Substitutions in a minibinder against a sigma-70 region 2 protein

The target is an RNA polymerase sigma-70 region 2 domain-containing protein from Myxococcota.

Target sequence: MAASTHLPRLVRRWVRPEPIDVSSSLGGAGPRAPSPAAGHLTSREGAAPDTAIGLDLDDVYREHFAFVWRSVKRLGVRDASLDDVVQEVFVIVHRRLAEFEGRSSIRTWLFGIALRVARDHKRGAARKDTDGSVDPDTLQAPAPSPSDSMEKAEAVRLLYAILDEMEDERREVFVMAELEQMAMPDIAGMLGLNVNTAYARLRAARQTFESALARRRAQDEWRLR

Starting binder sequence: MSIIEQFLLFVLELADRYGLSDEEIDRLVDELVEELGGDPAGRFAPAARRAARRFREQLRRRR

In silico complex, binder last:
């Protein structure tokens, strides 16, 4: 551990319980032991054929759980709700997997479901007037995972802090284009935009992220003087 | 420089408050690329290498 005395208390677990932490319940989305959801195993073409008909829910869950978790969190769903929202995504996946025709990659299809569920969740939360200010569910720091480095945990915390500053439309396109590296025609299709509008939104999203990063760099340099 | 490169460079600068060896820089970069989602279209690894190179140049100039 290179610089232990200044590091925040960011930790992650590879187990399903996702303790509450402002930034540590994040993309520590390595594989966790999957629970069989459907109870039927089928042969599969390998670790993630994007277009195969007859995908098994257990394989999709096992292979893409980390991606869905990461996507939902990056879309701005708060830590206290992540388990519930991710579970809802996979309930929908279970119902609709037979309808997947392979017109897009499985990741693009899953992201579309996650986006819809995340948007609906956030709309419901805003309407309920969720206490307005504080997340009293932020309770404890979990124990460090053996796979975590303190520097990695700080980097991930920084990423999510910046994403949380972005308004939803810019965050969505930034996540899809810059983090998930989706092609712009797919992003435009998912958002119901023409491609030129999608590019303009991505440019604005990049500028927003860059400005947030620059502010944090300036604050950090001030503190160090 | 790309947005991801700028982000990774800042992370390296933050992590280096107590010194990083060349090996530690390389390891951190690899961990960050994996944590960001692996690199499904191959865009993170080049950005990470550029960030590490720029960071090492900054260290040499500030000695």

All structures and outcomes here come from computational prediction, not from an assay.

1. Q: How does Y18Q+L32K compare with the starting binder, the first baseline? A: It is predicted to be severely damaging. Binder L32, in helix 2, packs against target K152, while Y18, in helix 1, has no lasting contact. The candidate cannot be placed confidently on the target. Trading a hydrophobic contact for a charge may be costly, but the two substitutions cannot be separated. The baseline stays.

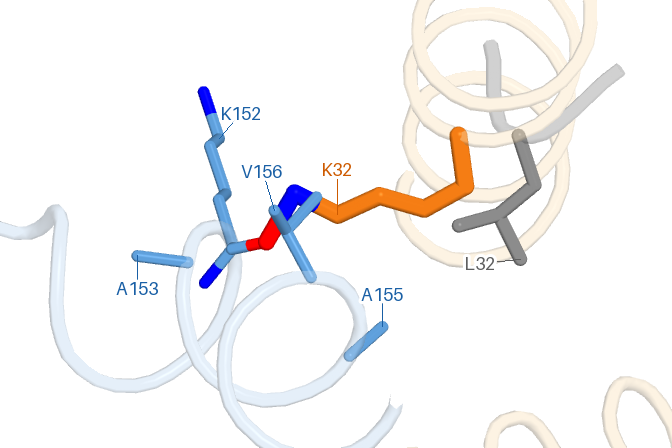
L32K beside target K152, A155 and V156, with the old side chain gray, the new one orange and target residues blue. Throughout, dashed lines are the polar contacts of just the one model drawn; the text counts only contacts that most of the models share.

2. Q: What does F10V+Y18R do in helix 1? A: The pair is predicted to improve binding. F10 lies against target L158, L213, R216, R217 and D220, and the smaller valine keeps only L213 and R217. R18 forms a salt bridge with target E151, where tyrosine had no regular partner. Relieved crowding, the new charge pair or both could be responsible. This candidate becomes the baseline.

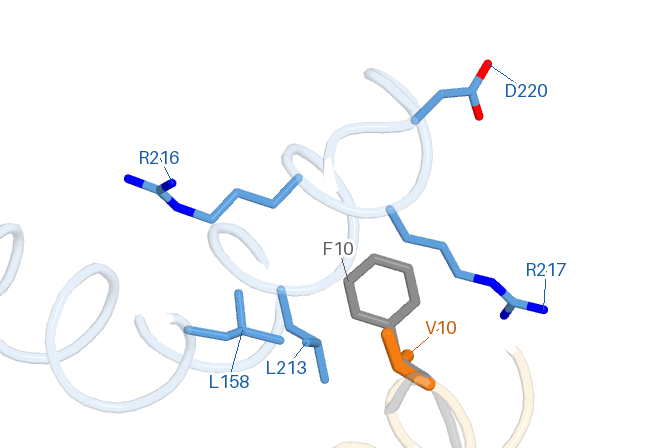
F10V with target L158, L213, R216, R217 and D220.

3. Q: What follows from R43H, in the binder loop after helix 2? A: It is predicted to be tolerated, with no real gain. R43 only grazes target A177 and Q181. Histidine rests on Q181 and makes a backbone hydrogen bond to it, so arginine seems to offer little here that needs preserving. The baseline is unchanged.

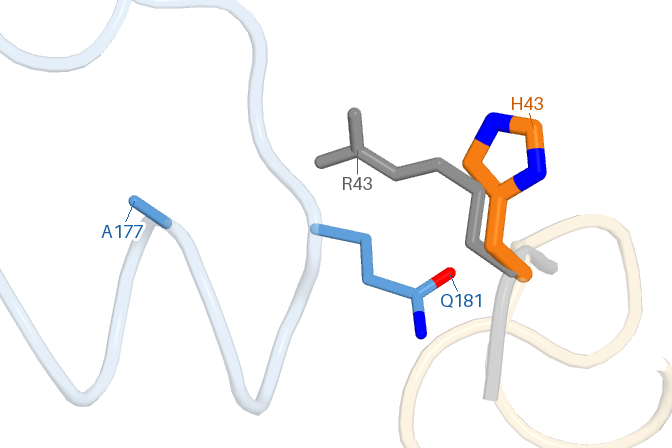
R43H near target A177 and Q181.

4. Q: How does D16S, in helix 1, fare? A: The prediction is neutral. Neither aspartate nor serine keeps contact with the target. Nearby, binder R17 gains a salt bridge with target E221, while binder E13 comes close to that same negative charge. The substitution is not kept.

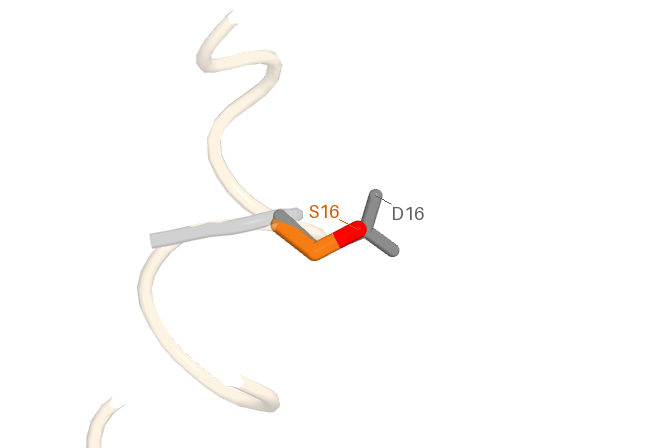
D16S, with no target residue close enough to draw.

5. Q: What is the effect of E35D in helix 2? A: The shorter acid is predicted to be tolerated. Both side chains pack against target K152 and form a salt bridge with it, which suggests that the charge matters more than the length in this baseline. E35 stays.

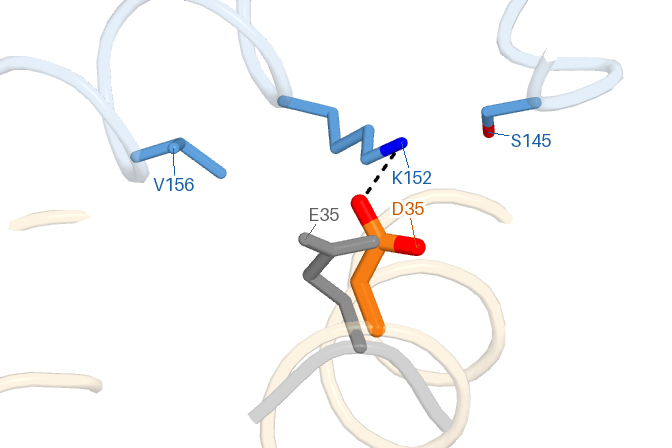
E35D with target S145, K152 and V156.

6. Q: What happens with L32F? A: Predicted binding is about the same. Leucine touches target K152 and A155, whereas phenylalanine touches A155 and V156. This patch of target helix appears to accept either hydrophobic side chain. The binder loop also gains contacts with target Q181, without overall benefit, and L32 stays.

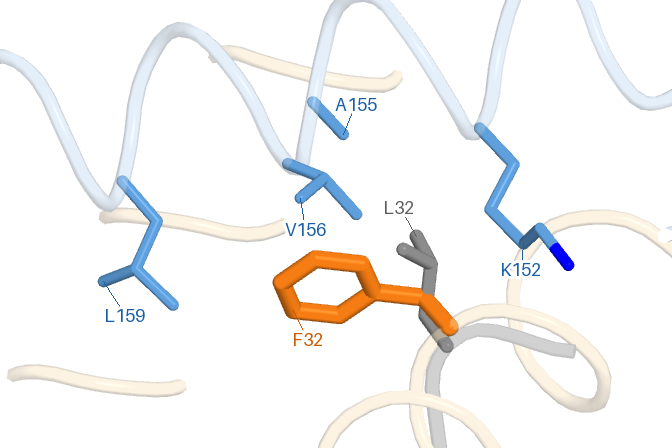
L32F among target K152, A155, V156 and L159.

7. Q: How does R43K compare with the baseline? A: It too is predicted to be tolerated. Lysine keeps the positive charge and leans on target Q181, which arginine merely brushes. With the loop in this arrangement, the choice of side chain seems to matter little. The baseline holds.

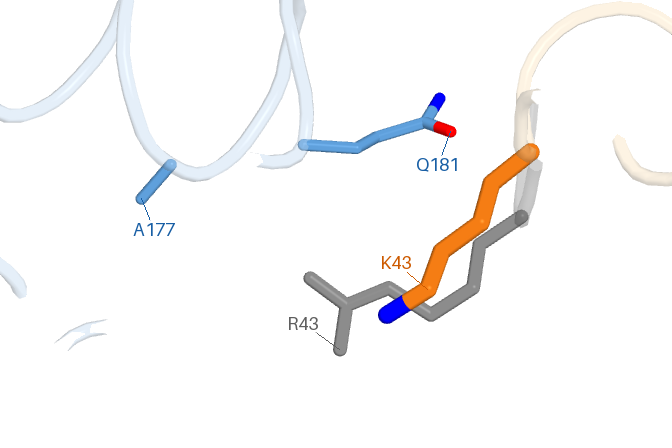
R43K near target A177 and Q181.

8. Q: What does V33A do in helix 2? A: It is predicted to be advantageous. Neither valine nor alanine has a persistent target contact, so the effect looks indirect. In the loop, binder R43 gains a hydrogen bond to the backbone of target E180, despite approaching the positive target R107, and binder F44 gains packing against target Q181. The smaller side chain may let the loop settle differently. V33A joins F10V+Y18R in the baseline.

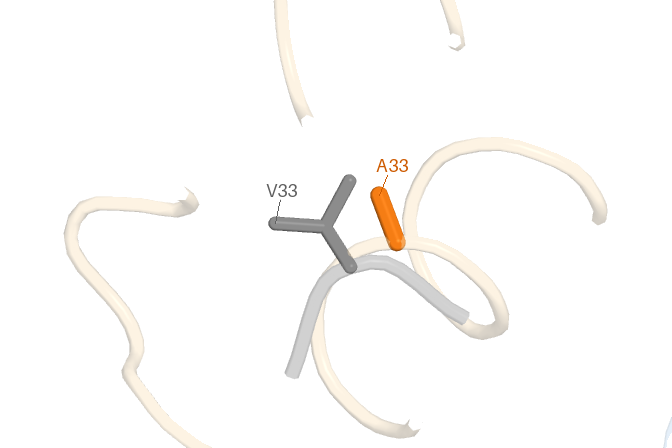
V33A, with no target residue close enough to draw.

9. Q: What comes of E35D+R43H on this baseline? A: The combination is predicted to impair binding. D35 keeps the salt bridge with target K152 but loses glutamate's packing against K152 and V156. R43 now makes both a salt bridge and a hydrogen bond with target E180, whereas histidine only touches Q181. Binder F44 also loses its contact with Q181. Each substitution was neutral before V33A, so their cost may depend on the new contacts. Neither is kept.

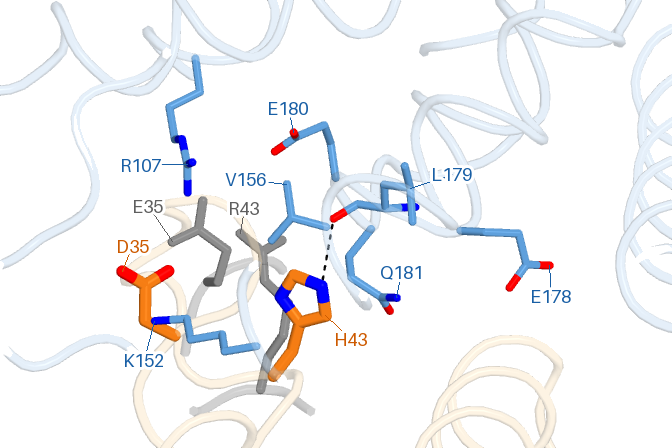
E35D+R43H with target residues including K152, V156, E180 and Q181.

10. Q: What is the result of R53E in helix 3? A: The charge reversal is predicted to be tolerated. Neither residue engages the target consistently, which probably explains why the sign of the charge makes little difference. The baseline keeps R53.

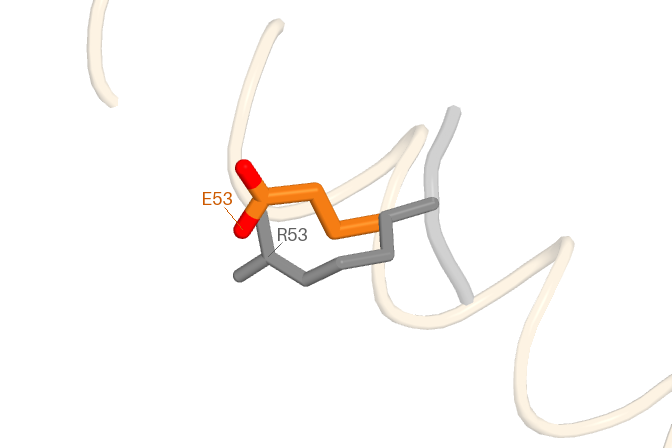
R53E, with no target residue close enough to draw.

11. Q: How does I4L+R43H fare? A: It is predicted to be damaging. At position 4 in helix 1, both side chains only skim target E178 and L179. H43 again lacks arginine's bonds to target E180, and binder F44 again leaves target Q181. The repeat points toward R43H, although it is never tried alone on this baseline. The candidate is dropped.

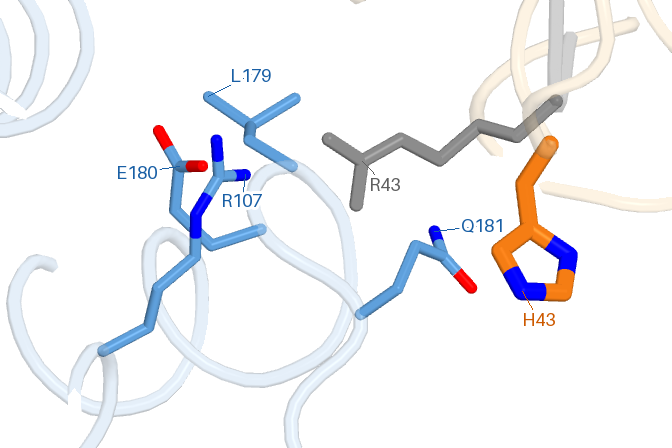
R43H with target R107, L179, E180 and Q181.

12. Q: What do we get from I3H+L32E? A: Binding is predicted to be greatly impaired. I3, near the start of helix 1, nestles against target F174, E178, F209 and E210, while L32 covers target K152 and A155. The candidate has no reliable modelled placement. Both substitutions replace hydrophobic contacts with polar groups, and either could be the cause. Since L32K and L32E both appear in heavily penalized candidates while L32F is tolerated, position 32 may need hydrophobicity more than either charge. The baseline stands.

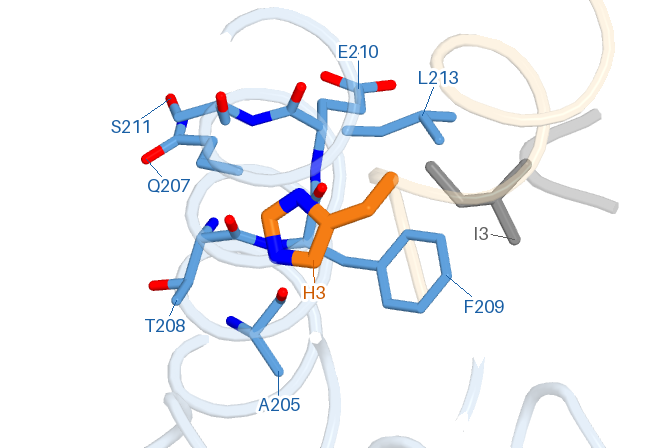
I3H, overlaid on the baseline's pose, near target residues including F209, E210 and L213.

13. Q: What is the effect of L28Q+F55R? A: The pair is predicted to impair binding. L28, in helix 2, packs against target E151 and K152. Glutamine stays on E151 and adds a hydrogen bond to it, but gives up K152. Position 55, in helix 3, has no sustained target contact with either residue. Lost hydrophobic packing at 28 or a disturbed binder fold at 55 could explain the result. Neither is carried forward.

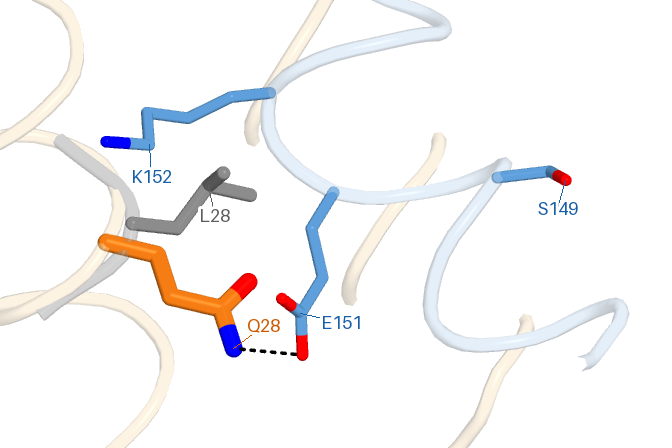
L28Q with target S149, E151 and K152.

14. Q: What happens with P46E, early in helix 3? A: It is predicted to be damaging. Neither residue holds a target contact, yet binder R43 loses its hydrogen bond to the backbone of target E180, and binder F44 loses target Q181. These are contacts that arrived with V33A, so the rigid proline may help position the preceding loop. P46 stays.

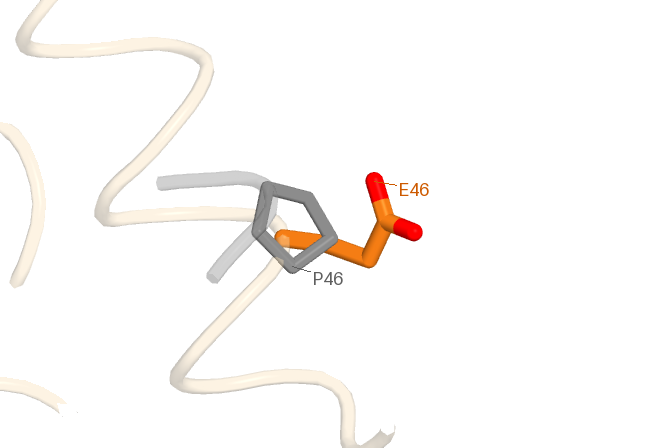
P46E, with no target residue close enough to draw.

15. Q: How does I3V+R18Y compare? A: Together they are predicted to be tolerated. Valine remains against target F174, F209 and E210, exchanging E178 for R206. R18 makes only glancing contact with target E151 and E154 in this baseline, while tyrosine packs against E154 and hydrogen-bonds to it. A smaller hydrophobic residue seems to fit at 3, and arginine looks dispensable at 18, though opposing effects could cancel. The baseline is unchanged.

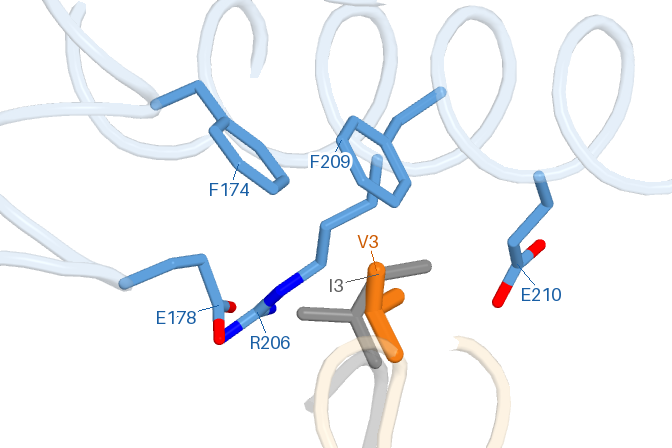
I3V with target F174, E178, R206, F209 and E210.

16. Q: What does L14V+L36V do? A: Predicted binding is impaired. In helix 1, L14 rests on target D220, whereas valine meets W222 and L224. At the end of helix 2, V36 keeps the backbone hydrogen bond to target R74 and adds packing against L159. However, the binder shifts on the target, R43 loses its hydrogen bond to target E180, and F44 leaves target L179. Valine is shorter and less favorable in helices than leucine, which may unsettle the fit at either site. Both leucines stay.

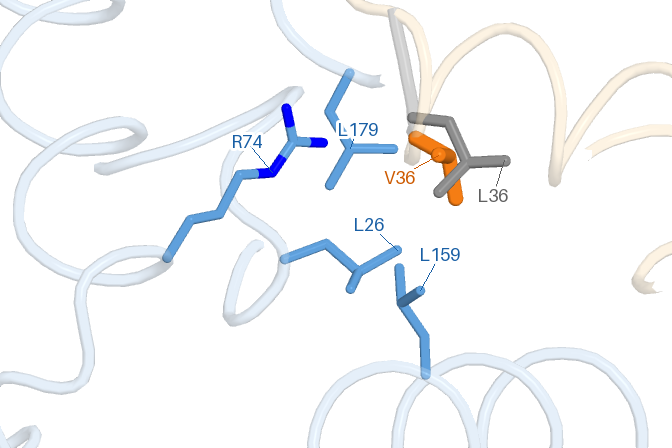
L36V with target L26, R74, L159 and L179.

17. Q: What is the outcome of V10F+R18F? A: It is predicted to be strongly damaging. F10 adds target L158, R216 and D220 to valine's contacts with L213 and R217, so broader contact need not mean a better design. F18 leaves target E151 and E154 and just reaches M150. The loop's hydrogen bond to target E180 also disappears. Together with candidates 2 and 15, this hints that valine suits position 10, but F18 could share the blame. The baseline remains.

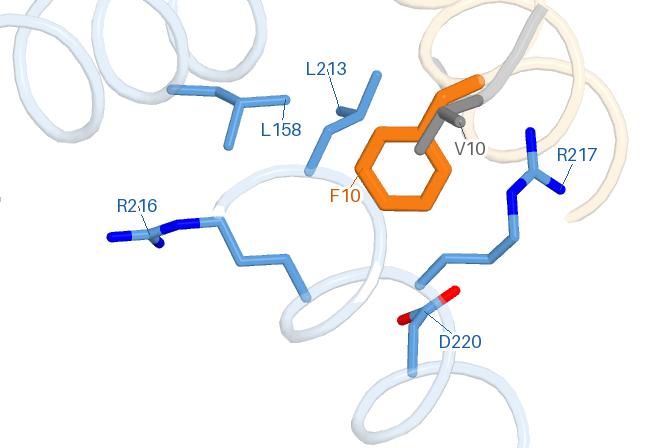
V10F with target L158, L213, R216, R217 and D220.

18. Q: How does I3K+R17F fare in helix 1? A: The predicted damage is large. In the baseline, I3 sits against target F174, E178, F209 and E210, and R17 lies against target L224. No dependable arrangement emerges for the candidate. A charge beside two phenylalanines is plausibly unfavorable, in keeping with the candidates carrying I3H and I3V, but R17F may contribute. It is not adopted.

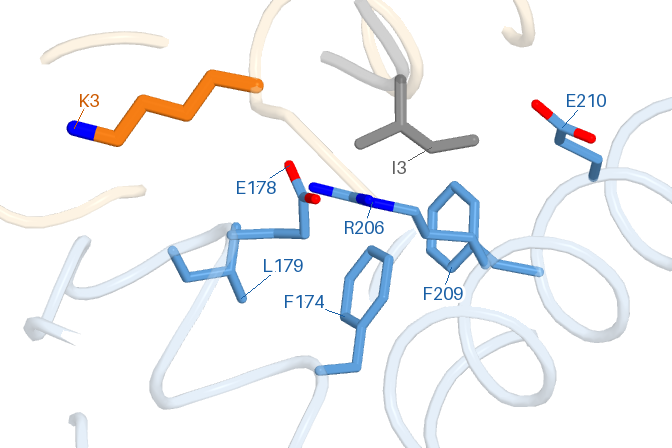
I3K, overlaid on the baseline's pose, near target residues including F174, F209 and E210.

The best design overall is candidate 8, carrying F10V+Y18R+V33A. It is predicted to bind better than the starting design, and its interface is modelled with confidence.

Final binder sequence: MSIIEQFLLVVLELADRRGLSDEEIDRLVDELAEELGGDPAGRFAPAARRAARRFREQLRRRR

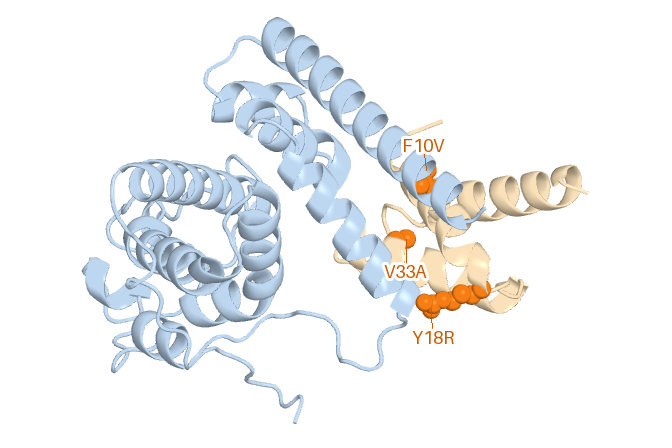
The final complex, with the target pale blue, the binder pale orange and the side chains that differ from the start as orange spheres.

What does this target want from a binder? Along helix 1, the predictions favor hydrophobic side chains: isoleucine or valine at 3 against target F174 and F209, and probably valine rather than phenylalanine at 10 against target L213 and R217. Binder F7 packs against target L158, L159, F209 and L213, Q6 hydrogen-bonds to target E210, and E13 pairs with target R217, although these three are never varied. Position 18 appears to accept arginine or tyrosine near target E151 and E154.

On helix 2, the predictions favor leucine at 28 and leucine or phenylalanine at 32, over the target stretch from E151 to V156, with an acid at 35 to meet target K152. Away from the interface, they favor alanine at 33 and proline at 46, which seem to help loop residues R43 and F44 engage target L179, E180 and Q181.

The predictions argue against P46E. Less certainly, because the evidence comes from paired substitutions, they disfavor polar or charged residues at 3, 28 and 32, valines at 14 and 36 together, and histidine at 43 once the arginine there reaches target E180.